A binder for this site has to solve a mixed chemical problem. The target, an HTH cro/C1-type domain-containing protein from Alphaproteobacteria, presents a helix in which small and nonpolar side chains lie among arginines and other polar residues, next to a strand with accessible backbone groups. Covering such a surface means excluding water while still providing partners for its charges and hydrogen bonds.

Target sequence: MLMSGRQCSAARSLLGWSSAQLAEAAKVGQATVKRFEAGDSVRDTSVGAIRAALEEAGLMFIAAGESATTGGEGVRRRT

Starting nanobody sequence: QVQLVESGGRLVQTGGSLRLSCAASGDTDSADLMGWFRQAPGKEREFVAAIDLRDGTLYYADSVAGRFTISRDNAKNTVALQMNSLKPEDTAIYYCAAIQIPSSDNRTHYWGQGTQVTVSS

Modelled complex:
């Protein structure tokens, strides 16, 4: 499961990190962190680097249910 | 404004269990996260566990993962921390926290008074 930008913002806030500190730890641009947290698409490799930096800092997270979404895939009929 | 009141801290033996509770009052709808931090003597406050109040994601420090469980009682605006397999290094003042996460790096934390947990060997 890939981390969402919302989870990223939450995780770094729990560690007391600014977006710049996370960017430095993950070796990505600060703008990449900010765009990701704002909901913009970023490369999967950048998401992976961000998650790895948070986990290396000693943080684990568990989604409360990994159902795909509430409006999810089971009702897509045709289109 | 959010007010937080912790309870449940006490002396326990190594290997024991303890449950902490935190009751939130005031403008609780403004918080994005609730959770627990701890501070041992001579150390900086460190993250322990938190829950995202809107999507239910749970966050744990690696040092407590598998031993501590955070949960929320939605009827009471209460967050609890079940602490199992306690070790002397878990000795600390445990603070309940509520966190607003704005779109910038500027975030607001609300803290309780703290509750002492002491784990004897």
């Amino acid at each position: 499961m890939l981390m969402s930008g919302r989870q990223c913002s939450a995780a770094r806030s729990l560690l007391g990190w600014s977006s710049a500190q996370l960017a430095e730890a993950a070796k990505v641009g600060q703008a990449t962190v900010k765009r990701f947290e704002a909901g913009d698409s970023v490369r999967d490799t950048s998401v992976g680097a961000i998650r790895a930096a948070l986990e290396e800092a000693g943080l684990m997270f568990i989604a409360a249910g990994e159902s795909a979404t509430t409006g999810g895939e089971g009702v897509r009929r045709r289109t | 404004q959010v007010q937080l009141v912790e309870s449940g801290g006490r002396l326990v033996q190594t290997g024991g269990s303890l449950r902490l509770s935190c009751a939130a009052s005031g403008d609780t709808d403004s918080a994005d996260l609730m959770g627990w931090f701890r501070q041992a003597p001579g150390k900086e406050r460190e993250f322990v566990a938190a829950i995202d109040l809107r999507d239910g994601t749970l966050y744990y420090a690696d040092s407590v993962a598998g031993r501590f469980t955070i949960s929320r009682d939605n009827a009471k605006n209460t967050v609890a921390l079940q602490m199992n397999s306690l070790k002397p290094e878990d000795t600390a003042i445990y603070y309940c926290a509520a966190i607003q996460i704005p779109s910038s790096d500027n975030r607001t934390h609300y803290w309780g008074q703290g509750t002492q947990v002491t784990v004897s060997s």

All structures and effects on binding described here come from computation, not experiment. Residues are numbered sequentially along each chain, without an antibody numbering scheme, and every mutation is in the binder.

In the starting model, binder L33, F37, F47, A50 and Y59 gather around L14 of the target helix. Binder L58, Y60 and D62 form backbone hydrogen bonds with target I62, M60 and G58, while binder D52 and D105 make salt bridges to target R6 and R12, respectively.

## Design 1: positions 59, 101, 104 and 105

The starting design receives Y to S at position 59, I to E at 101, S to A at 104 and D to T at 105. Predicted affinity decreases sharply, and the binder can no longer be placed reliably. Originally, Y59 in CDR2 lies against target A10, A11, L14, L59 and F61, while in CDR3, I101 covers target S9 and A10 and D105 pairs with target R12. Nonpolar surface and a charge pair are removed together, so no single mutation can be blamed.

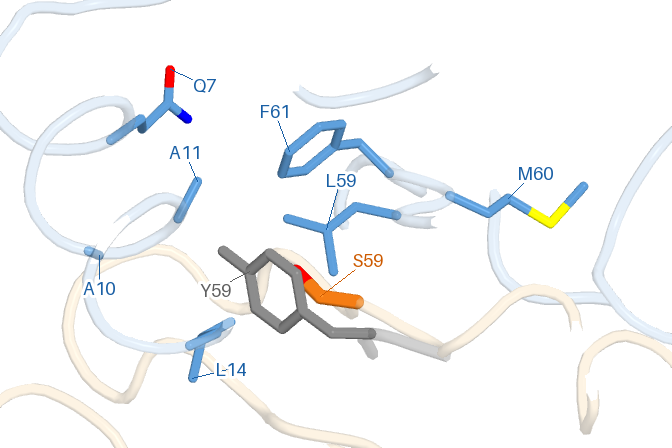
Y to S at position 59 near target A10, L14 and F61, with the old side chain gray, the new one orange and target residues blue. The close-ups each come from a single predicted structure, whose polar contacts are dashed; the discussion ignores those that don't recur across predictions.

## Design 2: position 59

On its own, Y to R at position 59 is predicted to destabilize the complex severely. No dependable binding geometry emerges. The tyrosine occupies a largely nonpolar patch, where arginine would probably bury a charge without an acidic partner.

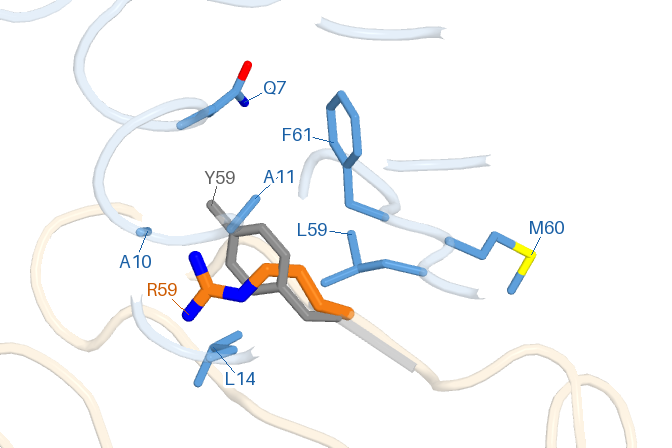
Y to R at position 59, overlaid on the earlier pose beside target A10, L14 and F61.

## Design 3: position 59

With Y to W at position 59, predicted affinity decreases. Tryptophan keeps the tyrosine's contacts and also reaches target M3 and Q7, and binder R54 gains a hydrogen bond to the backbone of target R6. These additions do not explain the loss, although the larger ring may fit less comfortably.

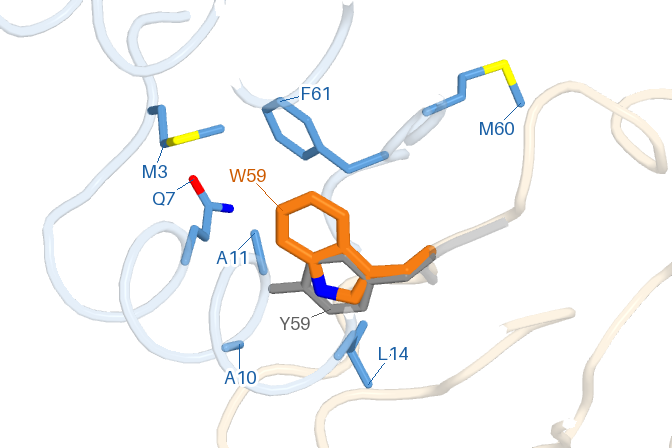
Y to W at position 59, with target M3, Q7, L14 and F61.

## Design 4: positions 59, 99, 101 and 107

Combining Y to D at position 59, I to L at 99, I to L at 101 and R to K at 107 is predicted to be very harmful. The model yields no trustworthy arrangement of the complex. The CDR3 mutations are conservative, so aspartate at the nonpolar patch is the likeliest cause, though this design does not isolate it.

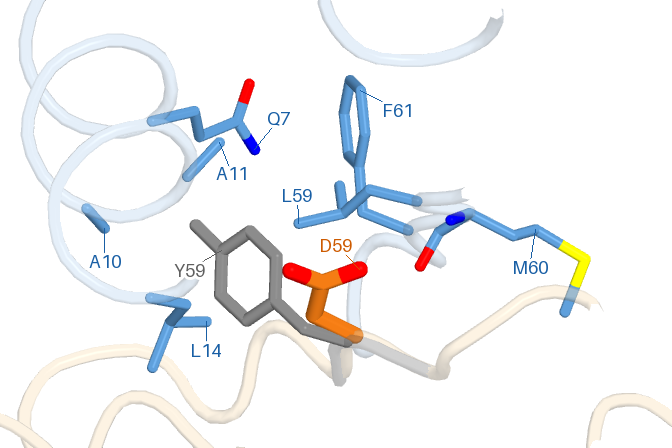
Y to D at position 59, superimposed on the earlier pose near target A11, L14 and F61.

## Design 5: positions 52, 55, 58 and 104

This design carries D to Y at position 52, D to Y at 55, L to F at 58 and S to Y at 104, and is predicted to destabilize the complex. Y52 rests against target R6 and A10 but cannot form the aspartate's salt bridge. Y55 hydrogen-bonds to R6, F58 retains the backbone bond to target I62, and Y104 reaches target R12, K34 and E37. The new contacts may fail to offset the lost charge pair and the loss of binder R54 and I101 contacts with target R6 and S9.

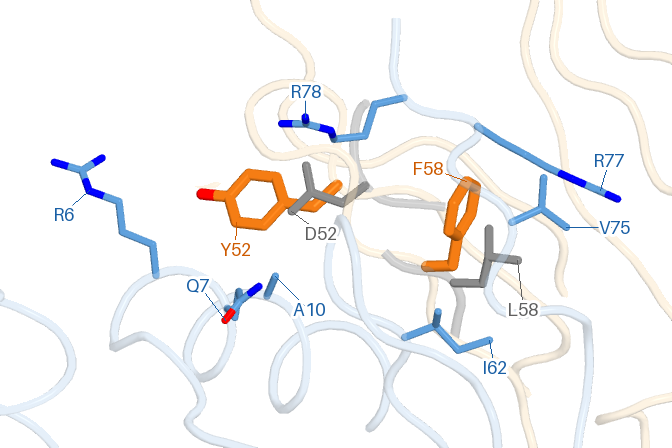
L to F at position 58 and D to Y at 52, with target R6, Q7, A10 and I62.

## Design 6: position 57

T to S at position 57 is predicted to be harmful. Both side chains at this CDR2 position hydrogen-bond to target Q7, but serine loses the contact with target A63. The threonine methyl group probably adds useful packing or helps orient the hydroxyl.

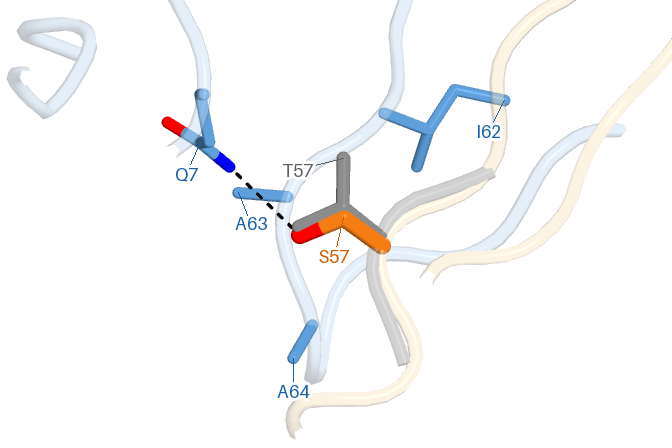
T to S at position 57 near target Q7 and A63, with the earlier binder overlaid on the new pose.

## Design 7: position 57

Predicted affinity decreases with T to M at position 57. Methionine lies against target Q7, I62 and A63 but gives up the hydrogen bond to Q7. Taken with the serine result, this suggests that the position benefits from having both a hydroxyl and some compact nonpolar bulk.

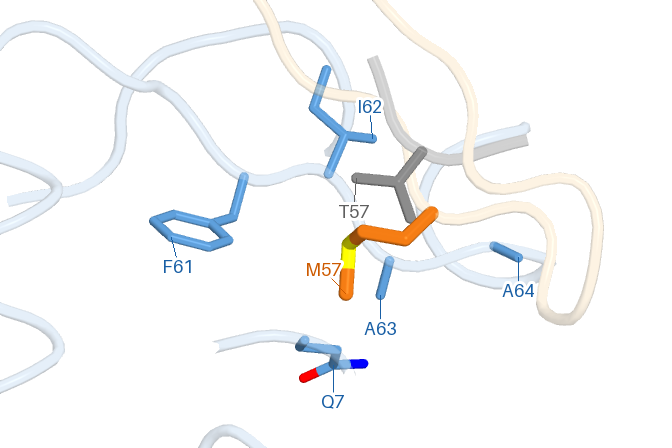
T to M at position 57, with target Q7, I62 and A63.

## Design 8: position 59

Y to F at position 59 is predicted to be harmless, though it brings no gain, and the starting design remains the best design so far. Phenylalanine touches the same target residues as tyrosine. The six-membered ring therefore appears to matter, while the hydroxyl is dispensable.

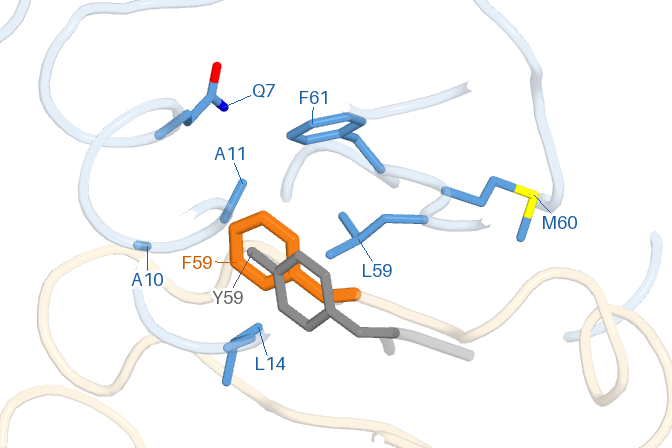
Y to F at position 59, with target A10, A11, L14, L59 and F61.

## Design 9: positions 52, 55, 58 and 101

Together, D to E at position 52, D to Y at 55, L to F at 58 and I to M at 101 leave predicted affinity essentially unchanged and are not retained. E52 preserves the salt bridge to target R6, Y55 leans on that arginine, and M101 extends to target S13. Binder R54 moves away from R6, and T57 loses its bond to target Q7. Design 5 shares Y55 and F58, so the comparison is consistent with a preference for an acid at 52, although other mutations also differ.

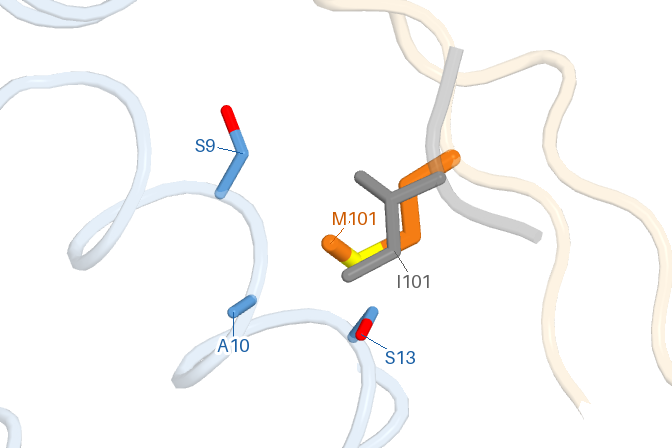
I to M at position 101, with target S9, A10 and S13.

## Design 10: position 33

L to F at position 33 causes a large decrease in predicted affinity. The CDR1 leucine touches target A10 and L14, whereas phenylalanine keeps only A10. A rigid ring probably cannot fit into the cluster around L14 as the branched aliphatic side chain does.

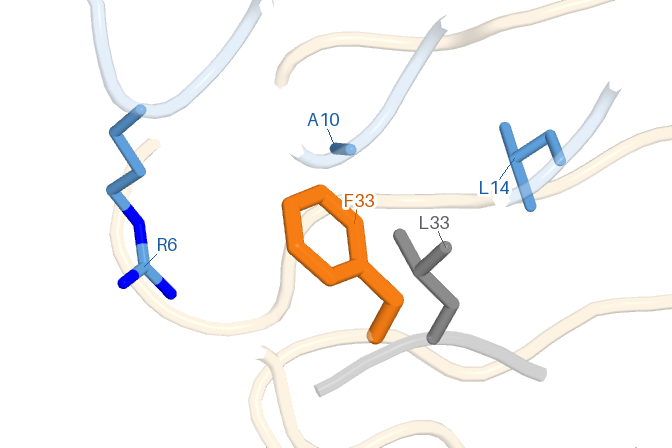
L to F at position 33, with target R6, A10 and L14.

## Design 11: position 104

S to D at position 104 is predicted to stabilize the complex, making this the best design so far, and D104 is carried forward. Neither side chain at this CDR3 position makes a persistent contact with the target, so direct interactions do not explain the gain. Attraction to the target's positive charges at a distance, or a change in loop shape, could contribute.

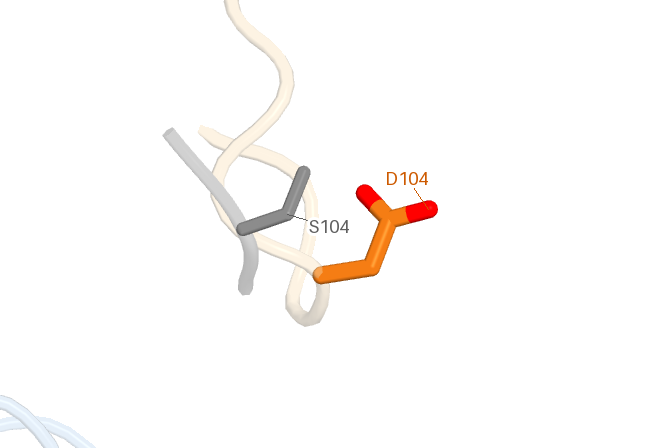
S to D at position 104, with no target residue near enough to be shown.

## Design 12: positions 52, 55, 57 and 105

D to N at positions 52 and 55, T to D at 57 and D to S at 105 are jointly predicted to be harmful. In the best design so far, both D52 and D55 pair with target R6, and D105 pairs with target R12. The neutral replacements lose these salt bridges, and D57 exchanges the hydrogen bond to target Q7 for one to the backbone of target A64. Lost charge pairing is a plausible cause, but cannot be separated from the change at 57.

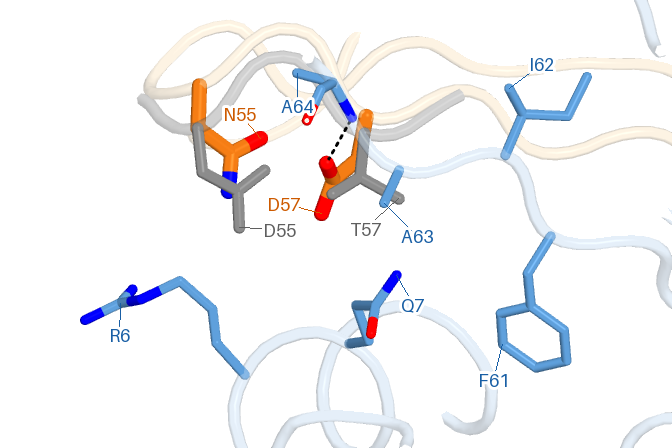
T to D at position 57 and D to N at 55, with target R6, Q7, A63 and A64.

## Design 13: positions 28, 53, 54 and 109

With T to I at position 28, L to G at 53, R to E at 54 and H to Y at 109, predicted affinity increases. All four mutations join D104 in the best design so far. E54 turns a like-charge encounter with target R6 into a salt bridge, although binder D55 loses its own. Y109 hydrogen-bonds to the backbone of target S13, which histidine only grazed. Positions 28 and 53 stay clear of the target. The charge reversal and the new hydrogen bond are both plausible contributors, but neither is isolated.

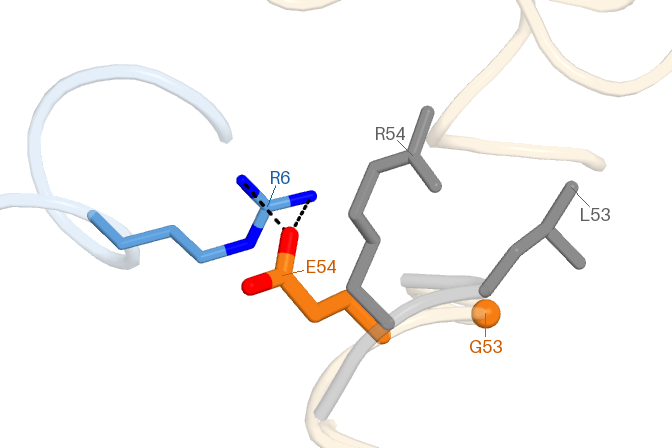
R to E at position 54 and L to G at 53, with target R6.

## Design 14: position 59

Introduced alone into the best design so far, Y to D at position 59 is predicted to destabilize the complex greatly. The binder's placement becomes uncertain, as in design 4. This mutation is thus sufficient for a large loss, probably because it replaces the ring against target A10, A11, L14 and F61 with a small charged group that is costly to remove from water.

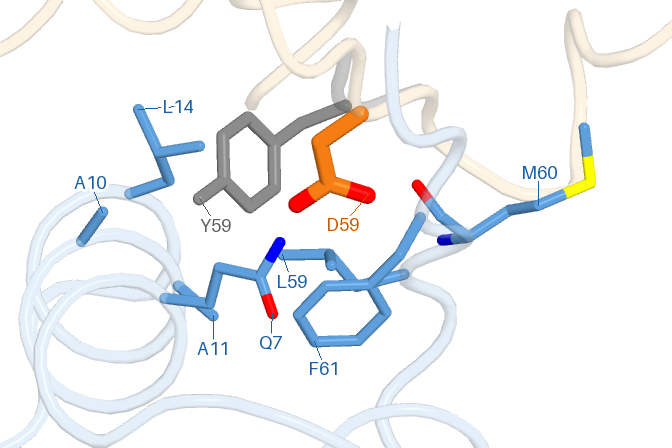
Y to D at position 59, laid over the earlier pose near target A10, A11, L14 and F61.

## Design 15: position 57

In the current background, T to S at position 57 lowers predicted affinity. Serine keeps the hydrogen bond to target Q7 but loses threonine's close packing with that residue. As in design 6, the methyl group appears useful, although the contact lost is different.

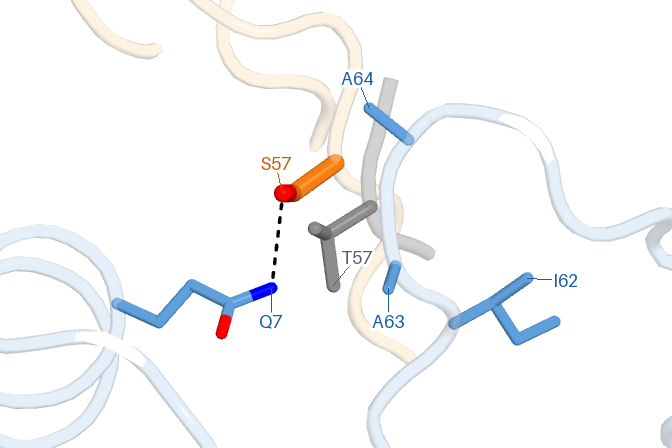
T to S at position 57, with target Q7, I62, A63 and A64.

## Design 16: position 99

I to T at position 99 is predicted to be neutral and is not kept. Isoleucine only brushes target S13 and L14, and threonine only S13, suggesting that this position is peripheral. New contacts from binder I101 to target R6 and from Y109 to S13 bring no net benefit.

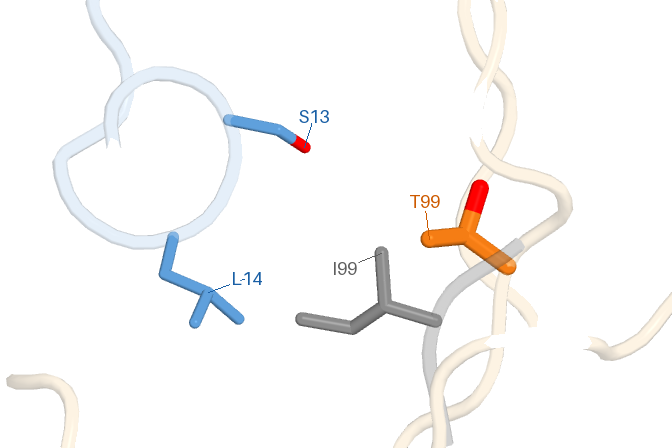
I to T at position 99, with target S13 and L14.

## Design 17: positions 32, 52, 99 and 107

Predicted affinity holds steady with D to S at position 32, D to E at 52, I to R at 99 and R to A at 107, so none is adopted. S32 replaces a salt bridge to target R6 with a hydrogen bond, while E52 remains paired with R6. A107 gives up arginine's contacts with target S13 but also removes a positive charge near target R12, and R99 now lies against S13. These gains and losses may cancel.

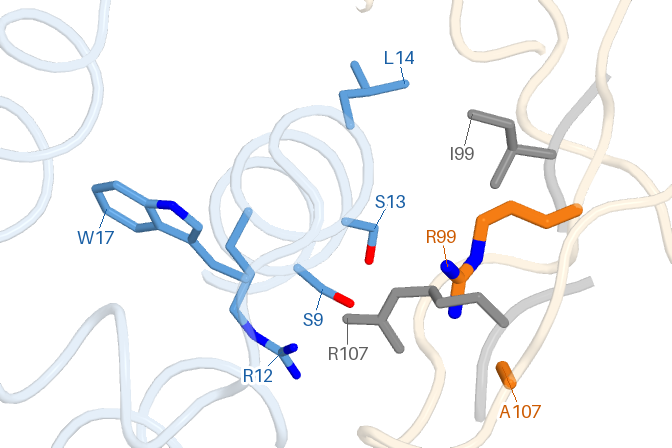
R to A at position 107 and I to R at 99, with target R12, S13 and L14.

## Design 18: positions 54, 101, 102 and 109

The set of E to D at position 54, I to D at 101, P to E at 102 and Y to H at 109 is predicted to destabilize the complex. D54 maintains the salt bridge to target R6, but D101 and E102 find no lasting partners. Isoleucine's cover of target S9 and A10 disappears, as does tyrosine's bond to the S13 backbone. Either loss could matter, and extra negative charge does not compensate here.

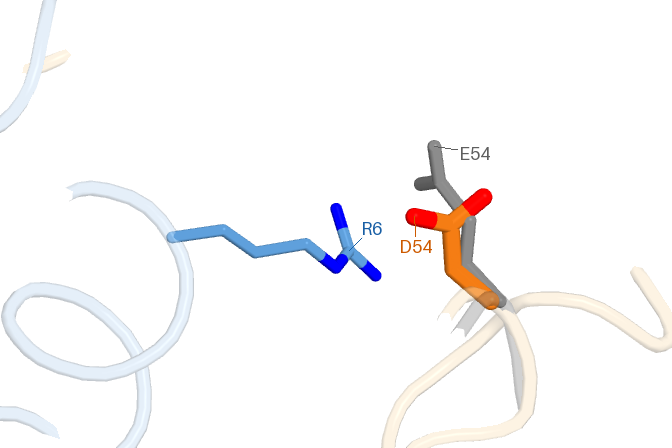
E to D at position 54 beside target R6, with the earlier binder superimposed on the new pose.

## Design 19: positions 33, 58, 105 and 107

L to F at position 33, L to W at 58, D to H at 105 and R to E at 107 are together predicted to be strongly harmful. The complex has no well-defined geometry. F33 was already very unfavorable alone and may account for much of the loss. The design also removes the acid that pairs with target R12 and hydrogen-bonds to target S19, and adds bulk beside target I62.

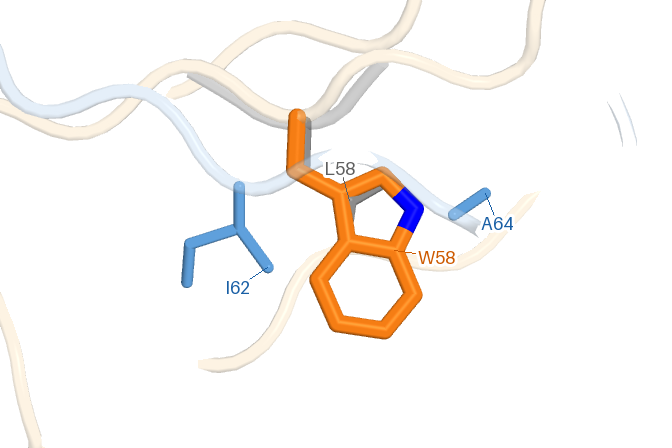
L to W at position 58, overlaid on the earlier pose near target I62 and A64.

## What the predictions favor

Design 13 is the best overall, with a predicted affinity far above that of the starting design and a confidently modelled interface. It carries I28, G53, E54, D104 and Y109.

Final nanobody sequence: QVQLVESGGRLVQTGGSLRLSCAASGDIDSADLMGWFRQAPGKEREFVAAIDGEDGTLYYADSVAGRFTISRDNAKNTVALQMNSLKPEDTAIYYCAAIQIPSDDNRTYYWGQGTQVTVSS

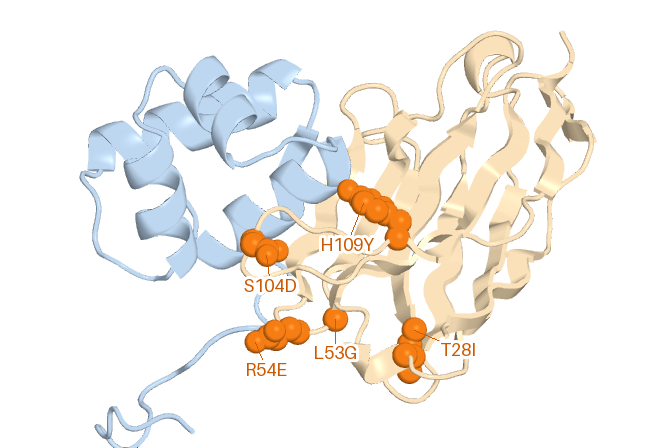
The final complex, with the target pale blue, the binder pale orange and side chains that differ from the start as orange spheres.

The predictions favor a closely fitted nonpolar center over target A10, A11, L14 and F61. It calls for tyrosine or phenylalanine at binder position 59 and leucine rather than phenylalanine at 33. Binder F37, F47 and A50 complete the cluster, though they were not varied. Beside it, binder residues 58, 60 and 62 pair with the target backbone, and threonine suits position 57, offering target Q7 both a hydroxyl and a methyl group.

Around this center, the predictions favor acids facing the arginines: binder positions 32, 52 and 54 for target R6, and 105 for target R12. A nonpolar residue at 101 and tyrosine at 109 also appear suitable, but all of these preferences rest on combined mutations. Aspartate at 104 is predicted to help by itself, without direct contact.

The changes to avoid are a charge at 59, larger rings at 33 or 59, serine or methionine at 57, and probably the removal of several acids facing the arginines at once. Additional contacts alone do not ensure higher predicted affinity against this target.